A tryptophan, the only one in the chain, marks the edge of a helical surface on the target, a PhoU domain-containing protein from Gammaproteobacteria. Facing that surface is a 78-residue minibinder with two helices joined by a loop. All structures and binding outcomes here come from computation, not measurement.

Target sequence: MVEFRHLGDRVSRMVNTALDCFARYDANSALEVAHDDVIVDSEYGSAMRSLITYMMEDPRVISRVLNLLWALRALERIGDHAKNVAEHVVYLVKGMDIRHEDLADVADQLAGSDKHKS

Starting binder sequence: SAEELKEKIRNAEILIGFLELIKSDIQAAMYGLGKYEGSEEADEVIPLLARLEETVDEALERLRERRREYIRELRRAQ

Folding the sequences together gives this model.
Amino acid sequence: MVEFRHLGDRVSRMVNTALDCFARYDANSALEVAHDDVIVDSEYGSAMRSLITYMMEDPRVISRVLNLLWALRALERIGDHAKNVAEHVVYLVKGMDIRHEDLADVADQLAGSDKHKS
Amino acid sequence: SAEELKEKIRNAEILIGFLELIKSDIQAAMYGLGKYEGSEEADEVIPLLARLEETVDEALERLRERRREYIRELRRAQ
Repeated sequence: MVEFRHLGDRVSRMVNTALDCFARYDANSALEVAHDDVIVDSEYGSAMRSLITYMMEDPRVISRVLNLLWALRALERIGDHAKNVAEHVVYLVKGMDIRHEDLADVADQLAGSDKHKS
Repeated sequence: SAEELKEKIRNAEILIGFLELIKSDIQAAMYGLGKYEGSEEADEVIPLLARLEETVDEALERLRERRREYIRELRRAQ
């Protein structure tokens, strides 16, 4: 199904980006992972609903759909854990510099030109 | 300092945990898709996930090595 290829591509990109973020301590790319997870959640929900409806309309495909639902759930969980990795990188960078800032402030700080001063 | 090393060890353990979950989920996805190997979507996604698993395994190996080094450094500092 087209949904599996799109989700596969997206979660693969999220994991690779999260690993790059950790290797470089680059919290800017970590925020991209969090935004991509919102898209994964939407695509997962849509695909899940379609597969469940298909199974309810034709009970002969139940076993086939159950295996596809397992794969779909696993893809969504890959994205969720990639987000957790990226969020931990943001915590590491924030813990080294400043505590108690929200994500919007952290994004401004990481994108900012004020790295010349503390 | 011993405090900084302990924090680095904890952070490595947290990341290792998330990556082990990702690896488990990659394997679960490939297993579910593999039952329908004849479909074009499964044939495209399974190789992508296999390559991703290799990347995750490499990252796990590096993190575990880094964690062991931090533990050795901590023992020398105490």

The binder's first helix runs from the target's His88 past His81 and Ile78 to Asn67, while its second returns along the target's Arg5, Ser12 and Leu19. Each mutant carries substitutions in the binder and is compared with the reference, the best design up to that point.

## Mutant 1: Ser39Asn

Ser39Asn makes predicted binding stronger. The position lies in the binder's loop, and neither serine nor asparagine keeps a steady contact with the target, so the interface offers no explanation. Asparagine often suits turns and might help shape the loop. This mutant becomes the reference.

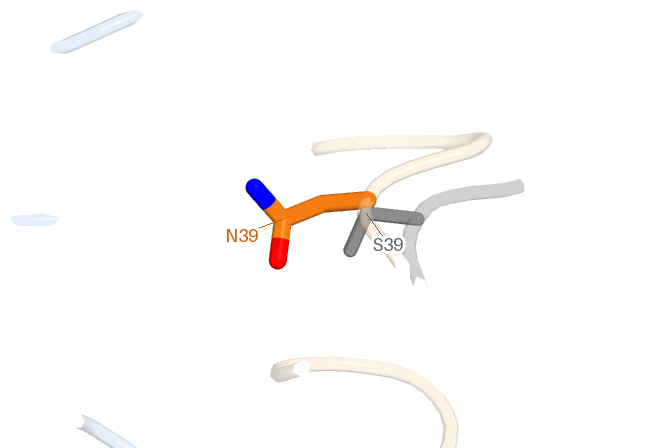
Ser39Asn, with no target residue near enough to draw; close-ups show the old side chain in gray, the new in orange and target residues in blue. Only one of the repeated predictions is pictured each time, with dashes for its possible hydrogen bonds; the discussion ignores those that don't recur across predictions.

## Mutant 2: Tyr36Phe

With Tyr36Phe, predicted binding is essentially unchanged. This loop tyrosine rests against the target's Arg64 and Leu68, and phenylalanine keeps only Leu68. The hydroxyl and the arginine contact appear dispensable, and the reference stands.

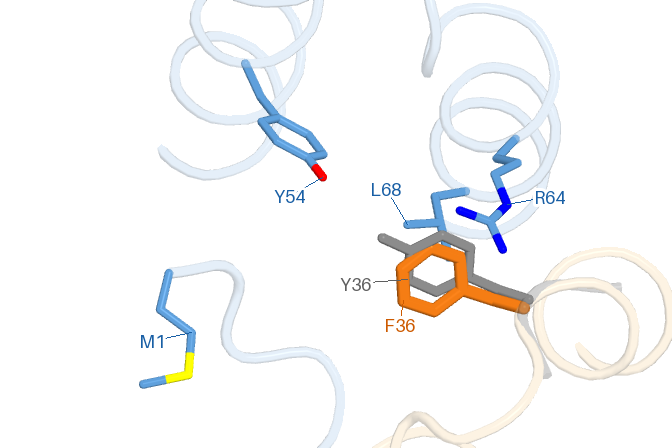
Tyr36Phe with the target's Met1, Tyr54, Arg64 and Leu68.

## Mutant 3: Glu44Asp

Glu44Asp leaves predicted binding about where it was. On the second helix, glutamate both lies against the target's Arg5 and forms a salt bridge with it. The shorter aspartate keeps only the bridge, which suggests that either acid reaches well enough. The reference retains glutamate.

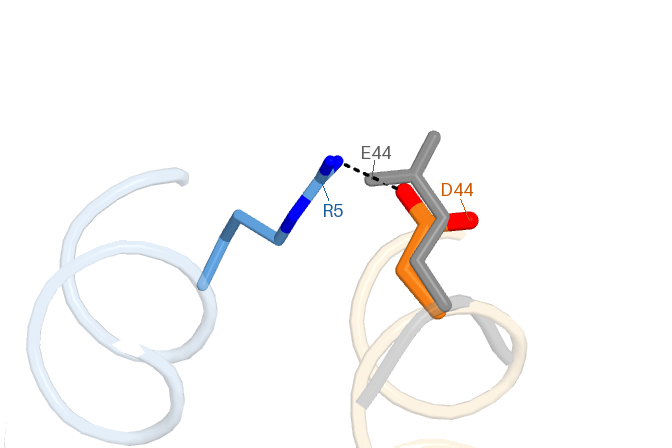
Glu44Asp beside the target's Arg5.

## Mutant 4: Lys35His

Lys35His makes no appreciable difference to predicted binding. At the end of the first helix, either side chain leans on the target's Asn67, and the histidine version adds a backbone hydrogen bond to it. That bond brings no evident gain, and lysine stays.

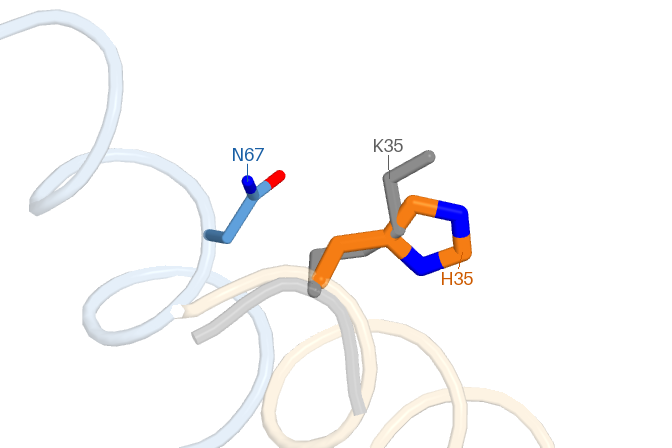
Lys35His beside the target's Asn67.

## Mutant 5: Asn11Lys + Leu19Gln + Leu52Phe

Predicted binding is much weaker with Asn11Lys + Leu19Gln + Leu52Phe. In the reference, the binder's Asn11 hydrogen-bonds to the target's His88 and touches its Leu92, and the Leu19 residues of the two chains meet. Leu52, on the binder's second helix, covers the target's Ser12 and Val15.

The mutant cannot be placed reliably on the target, so its contacts are unknown. A lost hydrogen bond, a polar group in a greasy patch or an oversized ring could each contribute. None is kept.

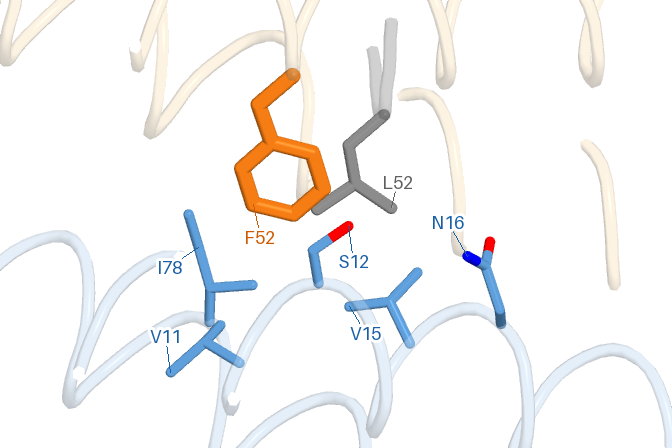
Leu52Phe with the target's Val11, Ser12, Val15, Asn16 and Ile78.

## Mutant 6: Leu21Met + Tyr36Asp + Leu52Gln

Leu21Met + Tyr36Asp + Leu52Gln gives weaker predicted binding. Methionine lies on the target's His81 as leucine did. Aspartate preserves tyrosine's contacts with the target's Arg64 and Leu68 and adds a salt bridge to the arginine. Glutamine still touches the target's Val15 and now hydrogen-bonds to its Ser12 and Asn16.

Elsewhere, the binder's Ile22 loses the target's Val15, and its Asp25 loses the target's Ala74. The new polar bonds may not repay that looser packing, though no substitution can be singled out. The reference stands.

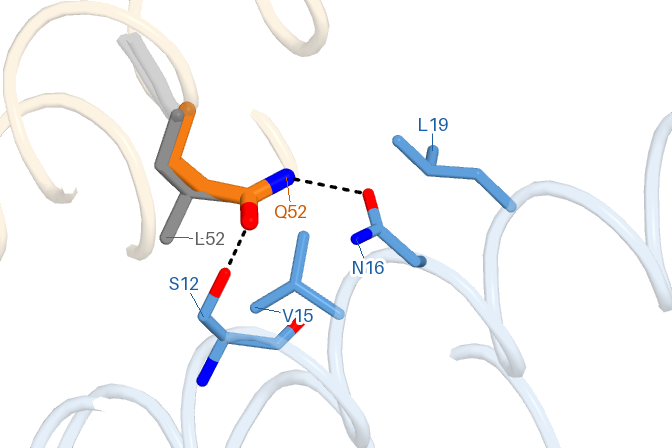
Leu52Gln with the target's Ser12, Val15, Asn16 and Leu19.

## Mutant 7: Leu21Pro

Leu21Pro weakens predicted binding. Proline still touches the target's His81, so the cost probably lies within the binder. The position is midway along the first helix, where proline lacks the amide hydrogen needed for helical bonding and tends to introduce a kink. Leucine stays.

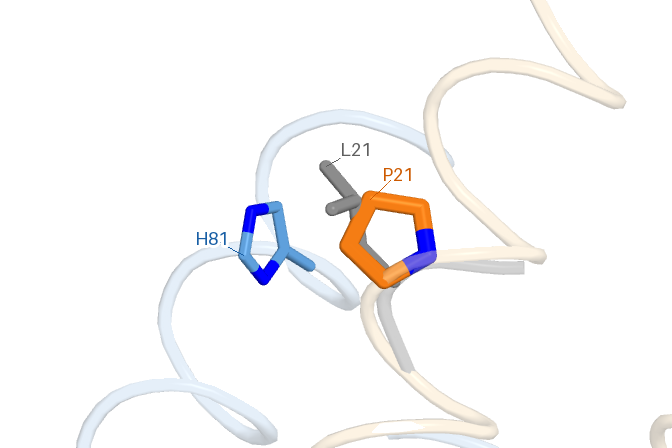
Leu21Pro against the target's His81.

## Mutant 8: Ile22Met + Ile26Arg + Gly32Asp

Ile22Met + Ile26Arg + Gly32Asp leaves predicted binding far weaker. All lie on the first helix. Methionine keeps isoleucine's contacts with the target's Val15 and His81 and extends to its Ala82. Arginine only grazes the target's Ile78, against which Ile26 sat snugly. Aspartate reaches the target's Trp70, whereas glycine merely brushed its Asn67 and Ala71.

The binder's Asp25 gains a hydrogen bond to the target's His81, but the binder's Asp25, Ala29 and Leu33 lose the target's Ala74, Leu75 and Phe4, respectively. The helix seems to sit less well, perhaps because a charged side chain now faces a hydrophobic spot, though the substitutions are not separated. All are dropped.

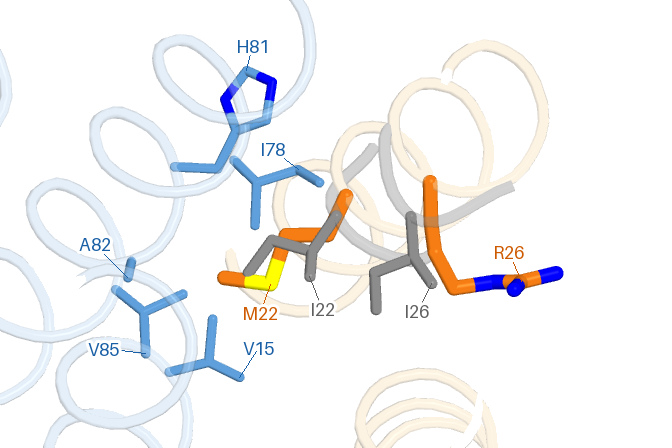
Ile22Met + Ile26Arg with the target's Val15, Ile78, His81, Ala82 and Val85.

## Mutant 9: Ile22Leu

With Ile22Leu alone, predicted binding is much weaker. Leucine keeps the target's Val15 and His81 and also reaches its Ile78. Again, the binder's Asp25 gains a hydrogen bond to the target's His81 and loses its Ala74.

These modest shifts hardly explain so large a drop. The two side chains share a size but branch at different carbons, so I infer that exact shape matters here. Isoleucine stays.

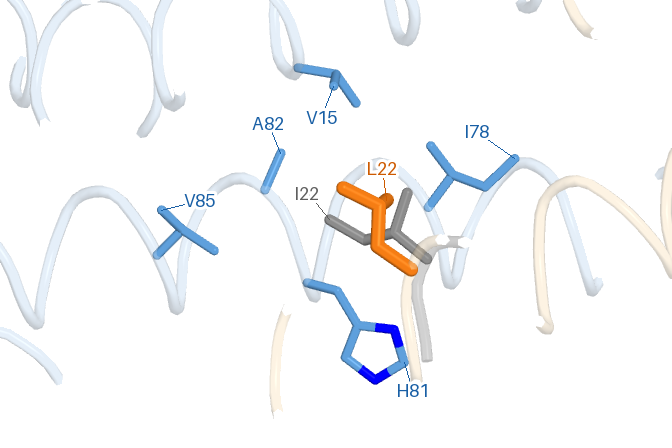
Ile22Leu with the target's Val15, Ile78, His81, Ala82 and Val85.

## Mutant 10: Leu19Lys + Ala29Met + Leu52Ala

For Leu19Lys + Ala29Met + Leu52Ala, predicted binding is far weaker. No trustworthy bound arrangement emerges, so we can reason only from the reference. Lysine would put a charge against the target's Leu19, methionine might crowd the target's Leu75 where alanine fits, and alanine at position 52 would leave the target's Ser12 and Val15 less covered. Their individual costs are unknown, and the reference stands.

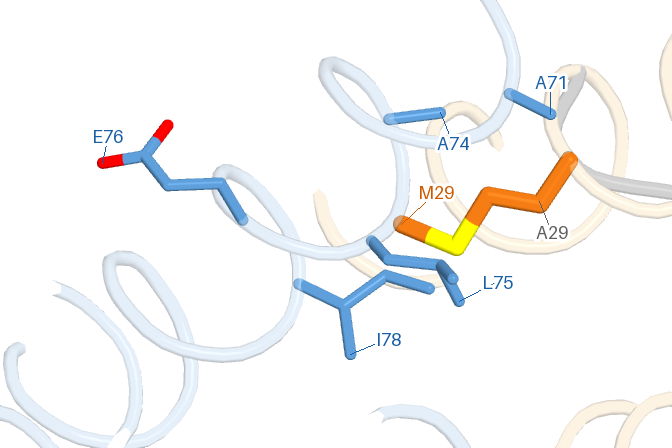
Ala29Met, laid onto the reference's pose, with the target's Ala71, Ala74, Leu75, Glu76 and Ile78.

## Mutant 11: Glu41Asp

Glu41Asp has little effect on predicted binding. From the start of the second helix, glutamate touches the target's Val2 and hydrogen-bonds to the backbone of its Phe4 and Arg5. Aspartate instead touches the target's Met1 and bonds to the backbone of its Val2. This end of the target seems to accommodate either acid, and the reference keeps glutamate.

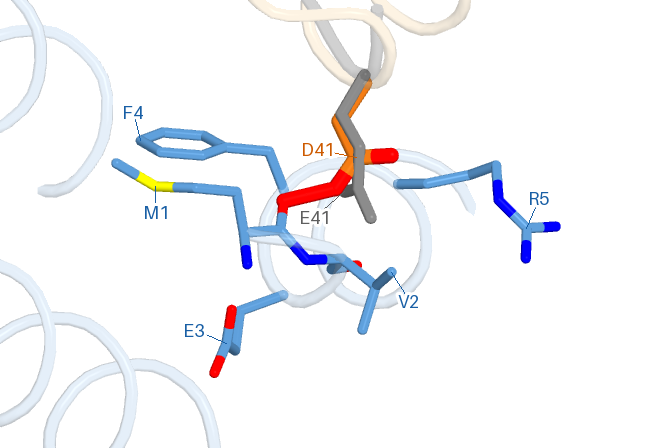
Glu41Asp beside the target's Met1 through Arg5.

## Mutant 12: Ile22Val + Leu33Ile + Arg66Lys

Predicted binding weakens with Ile22Val + Leu33Ile + Arg66Lys. Valine keeps the target's His81 but no longer reaches its Val15. Isoleucine at position 33 keeps the target's Ala71 but loses its Phe4. On the second helix, lysine gives up arginine's faint touch on the target's Phe22. The binder's Asp25 also loses the target's Ala74.

Thinner hydrophobic packing is a plausible cause, though the blame cannot be divided. Nothing is carried forward.

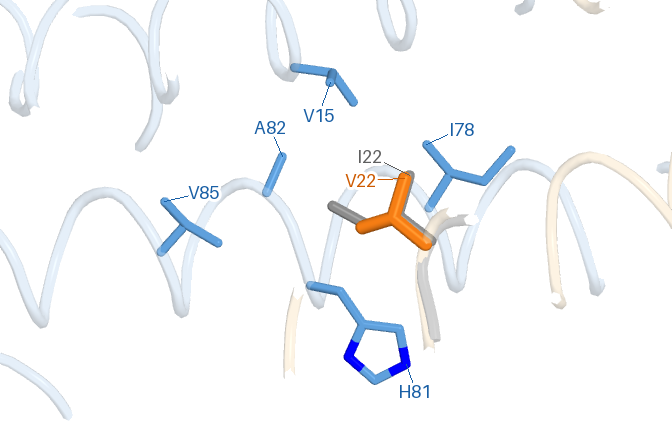
Ile22Val with the target's Val15, Ile78, His81, Ala82 and Val85.

## Mutant 13: Leu15Gly + Asp25Val + Glu41Leu

Leu15Gly + Asp25Val + Glu41Leu sharply weakens predicted binding, and the mutant's placement is too uncertain to read contacts from. Glycine removes a side chain nestled among the target's Phe22, Val85 and His88, and may also loosen the first helix. Valine cannot form Asp25's salt bridge to the target's Arg77, nor can leucine reproduce Glu41's hydrogen bonds to the target's backbone. The losses come together, so none is established as the cause. The reference stands.

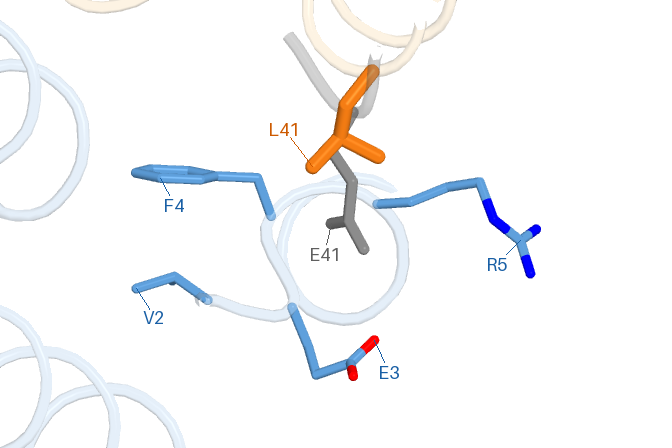
Glu41Leu, laid onto the reference's pose, with the target's Val2, Glu3, Phe4 and Arg5.

## Mutant 14: Asp25Asn + Gly32His + Glu41Asp

Predicted binding is stronger with Asp25Asn + Gly32His + Glu41Asp. Asparagine keeps aspartate's packing against the target's Ala74, Arg77 and Ile78, but without the salt bridge. Where glycine scarcely met the target, histidine lies against its Asn67, Trp70 and Ala71 and hydrogen-bonds to Asn67. Asp41 touches the target's Phe4, giving up glutamate's backbone bonds and its contact with the target's Val2.

Histidine is a tempting explanation, since its ring fills space and offers a polar partner, and Glu41Asp alone changed little. Still, neither Gly32His nor Asp25Asn is tested singly. All three pass into the new reference.

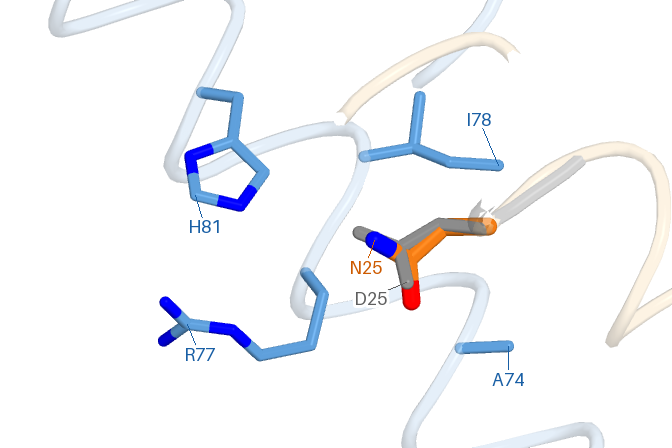
Asp25Asn with the target's Ala74, Arg77, Ile78 and His81.

## Mutant 15: Leu48Tyr

Leu48Tyr makes predicted binding weaker. Leucine, on the second helix, lies across the target's Gly8, Asp9 and Ser12, whereas tyrosine touches only Asp9. The rigid ring probably cannot settle into the shallow space over the glycine, and it gains nothing in return. Leucine stays.

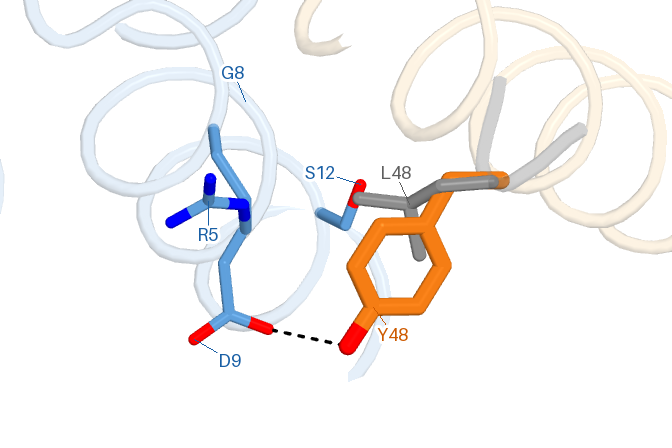
Leu48Tyr with the target's Arg5, Gly8, Asp9 and Ser12.

## Mutant 16: Leu48Lys

With Leu48Lys, predicted binding holds roughly level. Lysine gives up leucine's packing but forms a salt bridge with the target's Asp9. Nearby, the binder's Asp41 picks up contact with the target's Met1 and hydrogen bonds to the backbone of its Met1 and Val2, while the binder's Val45 loses the target's Phe4. The polar gains plausibly offset the lost packing, which tyrosine could not do. The reference stands.

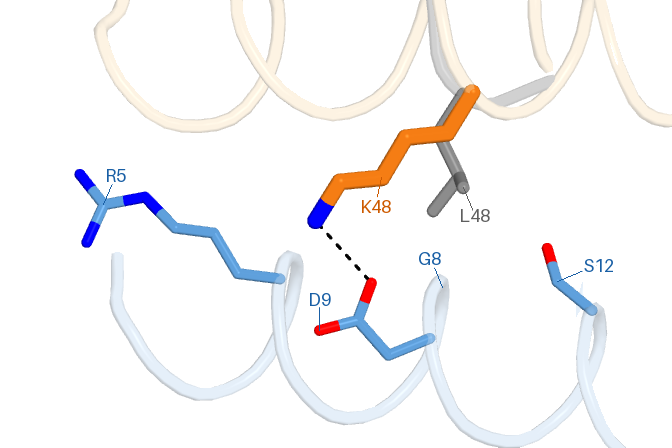
Leu48Lys with the target's Arg5, Gly8, Asp9 and Ser12.

## What the target wants

The best design is mutant 14, carrying Asp25Asn + Gly32His + Ser39Asn + Glu41Asp. Its predicted binding is stronger than the starting design's, and its interface is modelled with confidence.

Final binder sequence: SAEELKEKIRNAEILIGFLELIKSNIQAAMYHLGKYEGNEDADEVIPLLARLEETVDEALERLRERRREYIRELRRAQ

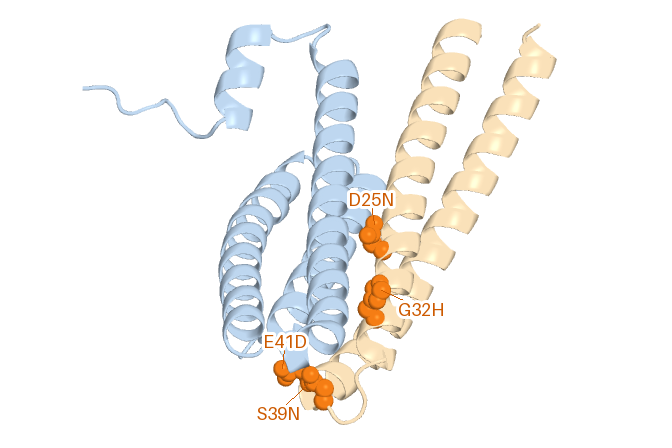
The final complex, with the target in pale blue, the binder in pale orange and side chains differing from the start as orange spheres.

The predictions favor a closely fitted hydrophobic face on an unbroken first helix. The clearest preference is for isoleucine at binder position 22, against the target's Val15 and His81. The binder's Leu15, Leu19, Ile26, Ala29, Leu33 and Leu52 also seem worth keeping, although they were changed only in combinations. Its Phe18, over the target's Asn84 and Val85, extends that face but is untested.

Around this core, the predictions favor binder Asn39 and the combination of Asn25, His32 and Asp41, with the histidine beside the target's Asn67 and Trp70. A salt bridge to the target's Arg77 is not required in that setting. The binder's margins tolerate lysine or histidine at 35, tyrosine or phenylalanine at 36, either acid at 41 and 44, and leucine or lysine at 48.

The predictions argue against leucine at binder position 22, proline at 21 and tyrosine at 48. More tentatively, they disfavor charged, polar or undersized replacements in the hydrophobic core, even when new hydrogen bonds come with them.